The target is an acyl carrier protein from Clostridia.

Target sequence: MVLEKVKAILSEQFDVEEDSITPDTNLSEDLEADSLDVVDLLMSIEDEFEIEVPDEEIENIKTVDQLVKYIEANMK

Starting binder: PSFDDLTPEEQAIVRRKLARIVRLIFRLMPEENAPLLGTPEGERLYPGFPPRVRPRVARLRQKLVERVFRRRRAAQ

Co-folded model of the target and the binder:
């Protein structure tokens, strides 16, 4: 399930409990992700789901829910 | 594995993906950091990043090398 895989990736990268991550979690505000963290996260997501996120779409993804919805719409 | 352990084809993949990573970092990085990297040469060169970010960029580059290396092995 996409949400569960995303939570596992975030938990490993940010060293937080998976249970603390919800669809409403904000990457920059709640996880304190900076630009490099976002790029690192992007690399992990594209590798896991075998997708490519356009550079312009990355700026629009701020929450876990937005990330999950993008992945679901683009994986097949 | 290091970059030099990759085949020329794999090295080309890493260069293209790394160029994207650098571009994304500049795009997402706060404006104050961009001017520090913002000489024309710094923006085009991976080593042009400030000392504080270089180790993090190096880790991202290494993760990319490892993923490309692993994917080629898995395809065999």
């Amino acid at each position: 399930m996409v949400l569960e895989k995303v939570k596992a990736i975030l938990s490993e990268q940010f060293d937080v409990e998976e249970d603390s991550i919800t669809p409403d979690t904000n990457l920059s505000e709640d996880l304190e992700a900076d630009s490099l963290d976002v790029v690192d996260l992007l690399m992990s997501i594209e590798d896991e789901f075998e997708i490519e996120v356009p550079d312009e779409e990355i700026e629009n993804i701020k929450t876990v829910d937005q990330l999950v919805k993008y992945i679901e719409a683009n994986m097949k | 594995p290091s970059f030099d352990d990759l085949t020329p084809e794999e090295q080309a993949i890493v260069r293209r993906k790394l160029a994207r990573i650098v571009r994304l970092i500049f795009r997402l990085m706060p404006e104050e950091n961009a001017p520090l990297l913002g000489t024309p040469e710094g923006e085009r060169l991976y080593p042009g990043f400030p000392p504080r970010v270089r180790p993090r960029v190096a880790r991202l580059r290494q993760k990319l090398v490892e993923r490309v290396f692993r994917r080629r092995r898995a395809a065999q």

All structures and binding changes described here are computational predictions, and none has been observed in an experiment.

## Mutant 1: E32L, R67M

The binder's E32 sits in a loop and makes no lasting contact with the target. R67, in binder helix 3, lies against target M43 and D47 and hydrogen bonds to S44 and the M43 backbone.

Predicted affinity is higher, and this mutant becomes the parent sequence. M67 gives up the hydrogen bonds but stays against M43 and D47, while L32 remains off the interface. Binder M29 now also touches target S35 and L36, and binder R27 reaches target E56. Methionine may be a good nonpolar neighbor for M43, though the two mutations cannot be credited separately.

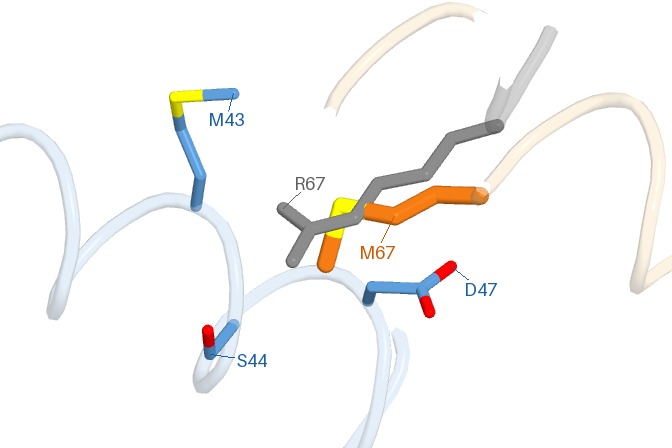
R67M beside target M43, S44 and D47, with the old side chain in gray, the new one in orange and target residues in blue. In every panel, a dashed line is a polar contact in that particular model; the text goes by what most predictions agree on, which may be fewer bonds.

## Mutant 2: M29T, R71K

The binder's loop residue M29 rests on target S35 and L36. R71, in helix 3, forms salt bridges with target D47 and E50 and hydrogen bonds to the D47 backbone.

The ranking is essentially unchanged, so the parent sequence stays. T29 trades packing for a hydrogen bond to S35, and K71 retains only the D47 salt bridge. Binder I25 and R27 lose touch with target L36 and E56, respectively. The new hydrogen bond may offset the losses, or those contacts may matter little.

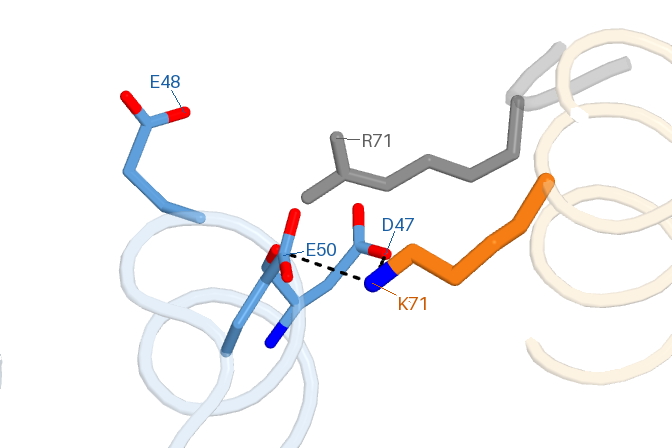
R71K with target D47, E48 and E50.

## Mutant 3: R20S, L24N, L60T

In binder helix 1, R20 forms salt bridges with target E46 and D55 and hydrogen bonds to the backbone of target V53, while L24 nestles against target V39, D55 and I58. L60, in helix 3, leans on target D40 and M43.

This mutant ranks far lower and is dropped. The model cannot place it reliably, so there are no new contacts to inspect. Removing a well-paired charge while making both leucines polar probably costs electrostatic attraction and hydrophobic burial together.

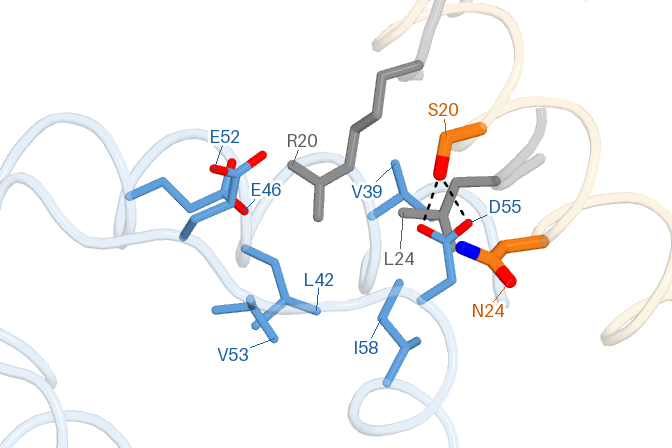
L24N and R20S with target residues including V39, E46, V53, D55 and I58.

## Mutant 4: R27N, K63H

R27, in binder helix 1, lies along target D55 and E56 and pairs with E59. K63, in helix 3, makes a salt bridge and a backbone hydrogen bond with target D40, touches M43 and hydrogen bonds to S44.

The predicted effect is negative, and the parent sequence is kept. N27 no longer engages the target. H63 still touches M43 and hydrogen bonds to D40, but the salt bridge and S44 bond disappear, and binder L60 loses M43. Shorter, largely neutral side chains seem a poor match for these acidic patches.

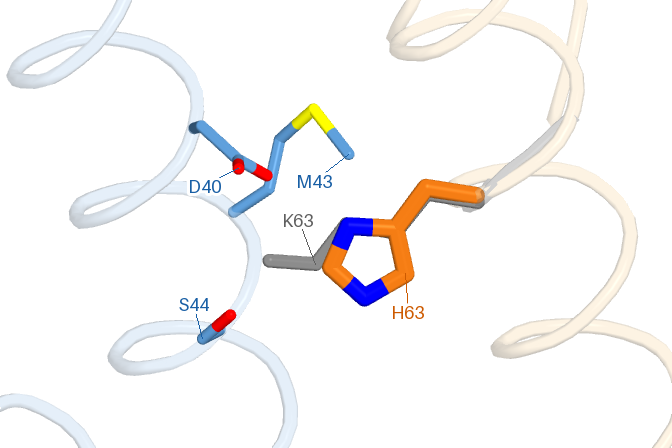
K63H with target D40, M43 and S44.

## Mutant 5: R27Y, L60V, L64H

Binder R27 contacts the target's acidic D55, E56 and E59. Binder L60 and L64, a helical turn apart, both touch target M43, and L60 also meets D40.

The mutant comes out far behind in the prediction and is set aside. With no trustworthy model of the complex, the cause is a guess: tyrosine cannot replace the salt bridge, and a shorter valine and a polar histidine may cover M43 poorly.

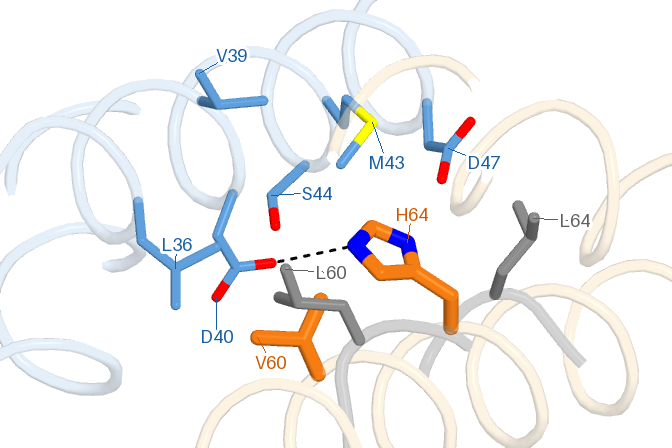
L60V and L64H with target residues including V39, D40 and M43.

## Mutant 6: L28F, L64F

L28, in binder helix 1, touches target S35 and forms a backbone hydrogen bond with it. Binder L64 sits against target M43.

Predicted affinity is much lower, so neither mutation is kept. F28 preserves the hydrogen bond but now lies against target I58 and E59, and F64 still touches M43. Binder L60 shifts from M43 toward target L36, and binder R27 loses its packing with D55 and E56. The rings appear to disturb their neighbors' fit.

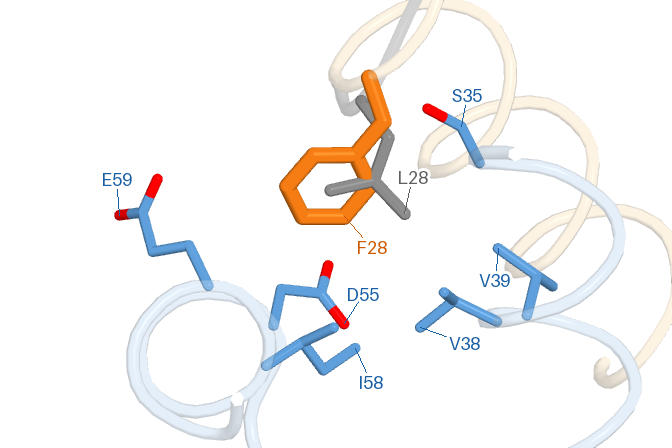
L28F with target residues including S35, V38, I58 and E59.

## Mutant 7: P47R, V53I

P47, in binder helix 2, has no persistent target partner. The binder's V53, in helix 3, touches target L36.

This mutant ranks higher and takes over as the parent sequence. I53 touches the same leucine, and R47 stays clear of the target. Isoleucine's extra carbon may cover L36 better, or the added positive charge may suit this acidic target from a distance. The contacts do not distinguish these ideas.

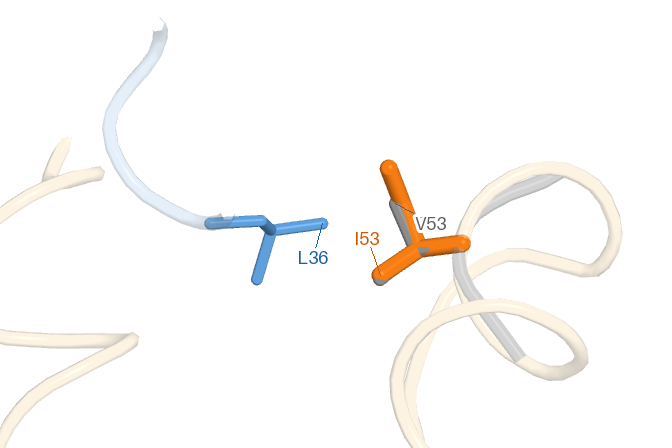
V53I next to target L36.

## Mutant 8: L37S, E41S, V68A

The binder's loop residues L37 and E41 and its helix 3 residue V68 all lie outside the interface.

The predicted effect is neutral, and the mutations are not adopted. None of the smaller side chains engages the target, although binder L64 registers a contact with target M43. These positions seem to tolerate trimming.

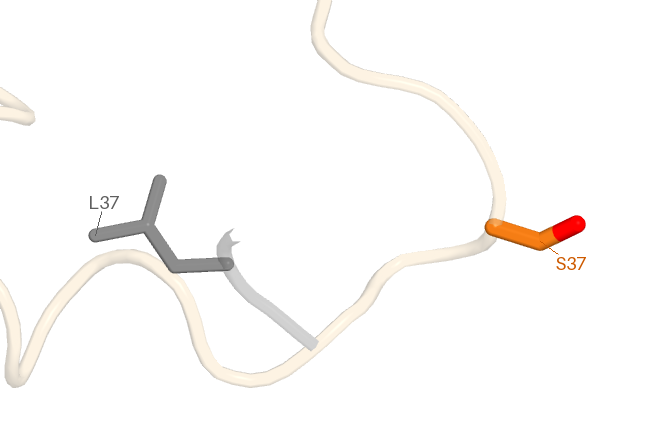
L37S, with the old binder overlaid on the new pose and no target residue near enough to draw.

## Mutant 9: P40E, Y46F

Neither binder P40, in a loop, nor Y46, in helix 2, holds a contact with the target.

The mutant comes out about level in the prediction, leaving the parent sequence in place. E40 and F46 are also off the interface, which probably explains why adding a charge and removing a hydroxyl matter so little.

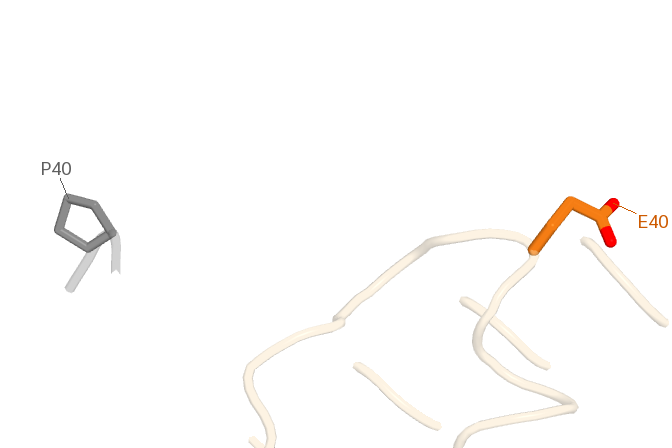
P40E, with the old binder superimposed on the new pose and no target residue in range.

## Mutant 10: L36P, L37S, R44E, E66R

These mutations change the binder's own loop residues L36 and L37, R44 in helix 2 and E66 in helix 3. None has a regular partner on the target.

The predicted effect is positive, and all four enter the parent sequence. The replacements form no lasting target contacts and net charge is unchanged, so the interface offers no explanation. An effect on the binder's own shape, such as proline stiffening the loop, is possible.

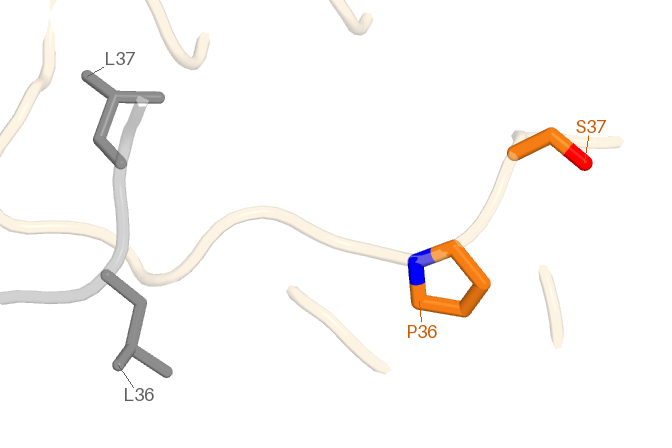
L36P and L37S, with the old binder overlaid on the new pose and no target residue close enough to show.

## Mutant 11: R56M, L60I

R56, in binder helix 3, forms salt bridges with target D34 and D37 and lies against target L36. Binder L60 touches target D40 and M43.

Predicted affinity is far lower, and the parent sequence stands. No dependable binding pose emerges. Methionine cannot pair with the aspartates, and isoleucine, which branches closer to the backbone, may not fill leucine's space. Either could be responsible.

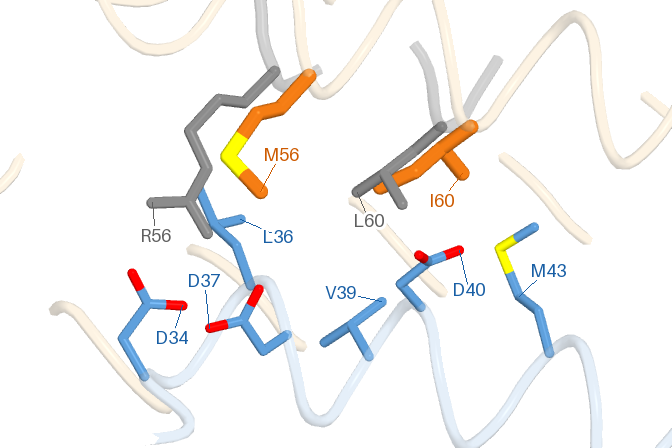
R56M and L60I with target residues including D34, L36, D37, D40 and M43.

## Mutant 12: L60M, K63H, L64I, M67Y

This stretch of binder helix 3 surrounds target M43. L60 also touches target D40, K63 bonds to D40 and S44, L64 only grazes M43, and M67 extends to target D47.

The mutant ranks much lower and is discarded. M60 meets target L36, V39 and M43, I64 contacts M43, and binder I21 gains V39. However, H63 keeps only M43, Y67 keeps only D47, and binder R71 loses its bonds to D47. The extra nonpolar contact apparently cannot make up for the lost polar pairings.

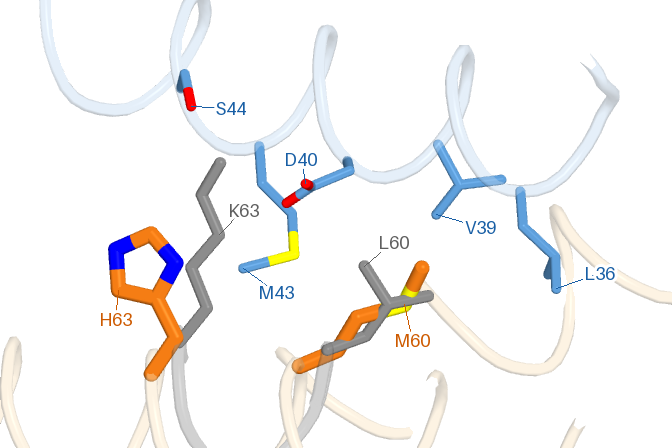
L60M and K63H with target L36, V39, D40, M43 and S44.

## Mutant 13: L24F, M29Q, L60F, R71I

Binder L24 fits against target V39, D55 and I58, M29 against S35 and L36, and L60 against D40 and M43. Binder R71 pairs with target D47 and E50.

The predicted effect is strongly negative, so nothing carries forward. The model finds no convincing arrangement for the complex. Phenylalanines may crowd the center of the interface while isoleucine removes the salt bridges at its edge, but the individual effects are unknown.

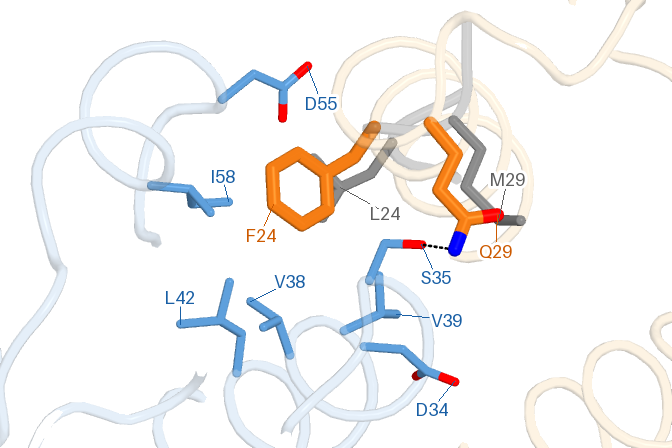
L24F and M29Q with target residues including S35, V39, D55 and I58.

## Mutant 14: L18F, P40E, A58R

Binder L18 in helix 1, P40 in a loop and A58 in helix 3 make no sustained contact with the target.

This one comes out ahead in the prediction and becomes the parent sequence. The new residues stay off the interface, but binder L60 now reaches target V39 as well. Since P40E was part of a neutral mutant earlier, F18 or R58 may be adjusting how the helices sit, though neither is tested alone.

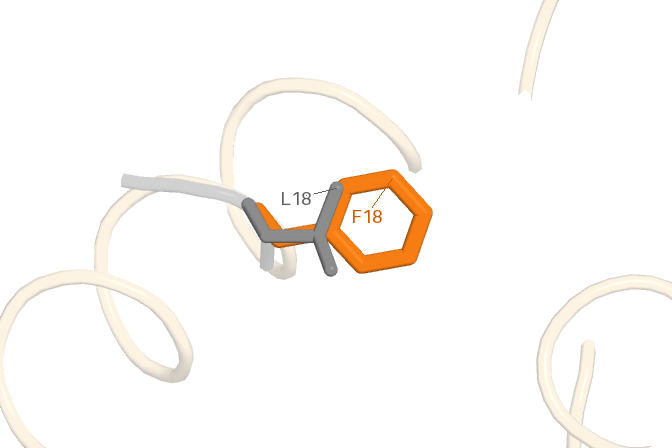
L18F, with no target residue near enough to draw.

## Mutant 15: I25V, K63R

I25, in binder helix 1, touches target L36. Binder K63 bonds to target D40 and S44 while lying against M43.

Despite the conservative mutations, predicted affinity is lower, and the parent sequence is retained. V25 still touches L36, and R63 keeps the polar bonds but loses M43. Binder L24 and L60 both lose target V39, which binder I21 picks up. Charge alone seems insufficient here, and side-chain shape probably matters too.

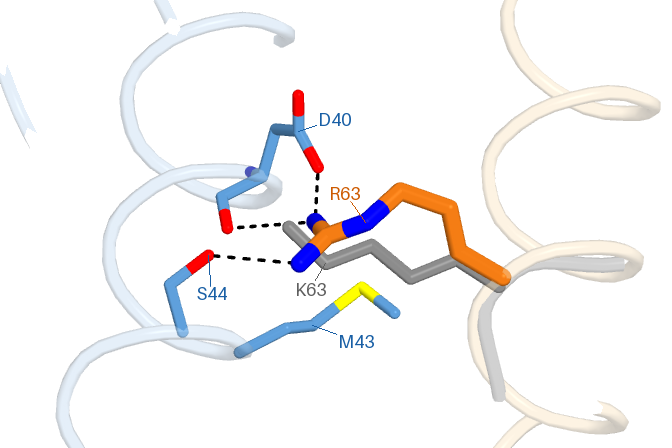
K63R with target D40, M43 and S44.

## Mutant 16: I21M, M29F

I21, in binder helix 1, contacts target M43, and binder M29 spans target S35 and L36.

The mutant ranks far lower and is not kept. M21 adds target V39, and binder L28 gains packing with S35, but F29 loses L36. Binder L24 and L60 lose V39, and binder R27 loses target E56. M21 may be displacing the leucines, or the rigid ring at 29 may shift the binder.

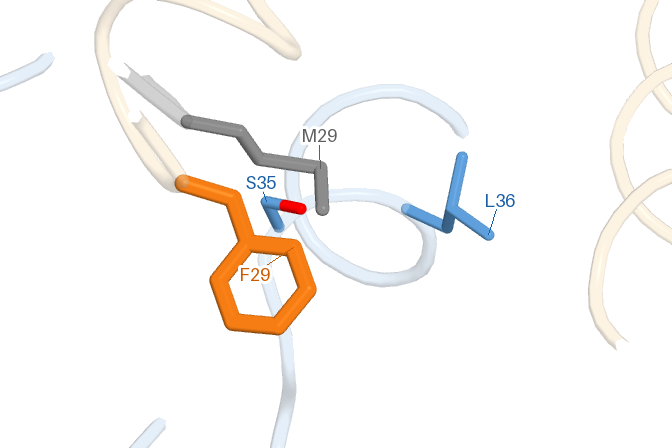
M29F with target S35 and L36.

## The best design

Mutant 14 is the best overall, with a confidently modelled interface and much higher predicted affinity than the starting binder. It carries L18F, E32L, L36P, L37S, P40E, R44E, P47R, V53I, A58R, E66R and R67M.

Final binder: PSFDDLTPEEQAIVRRKFARIVRLIFRLMPELNAPPSGTEEGEELYRGFPPRIRPRVRRLRQKLVRMVFRRRRAAQ

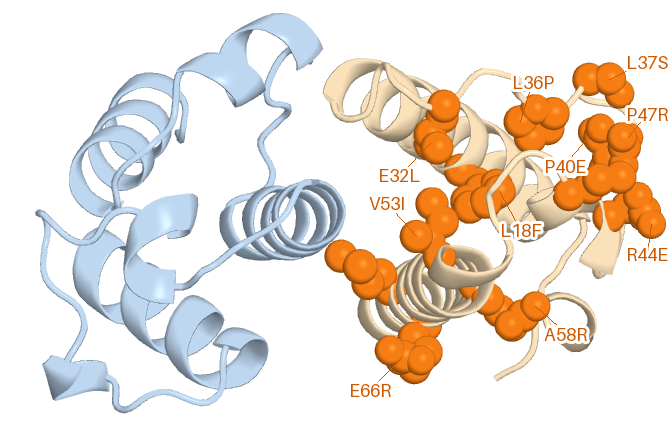
The final complex, with the target in pale blue, the binder in pale orange and side chains that differ from the start as orange spheres.

## What this target wants

The predictions favor aliphatic side chains over the target's hydrophobic patch. Binder I25, M29 and I53 cover target L36, binder L24 and L60 meet V39, binder L28 touches V38, and binder I21, L60 and M67 surround M43. Every mutant that replaces L60 ranks far lower, although each also carries other mutations.

Around that patch, the predictions favor long, positive side chains. Binder R20 pairs with target E46 and D55, R27 with E59, R56 with D34 and D37, K63 with D40, and R70 and R71 with D47. Lysine looks preferable at 63, whereas a mutant with lysine at 71 and threonine at 29 holds level.

The changes to avoid, judging from these combined mutations, are removing those salt bridges and putting aromatic or polar residues in place of the central leucines. The predicted gains come from modest changes at 53 and 67 combined with mutations off the interface, and from off-interface mutations alone, all with the central contacts preserved.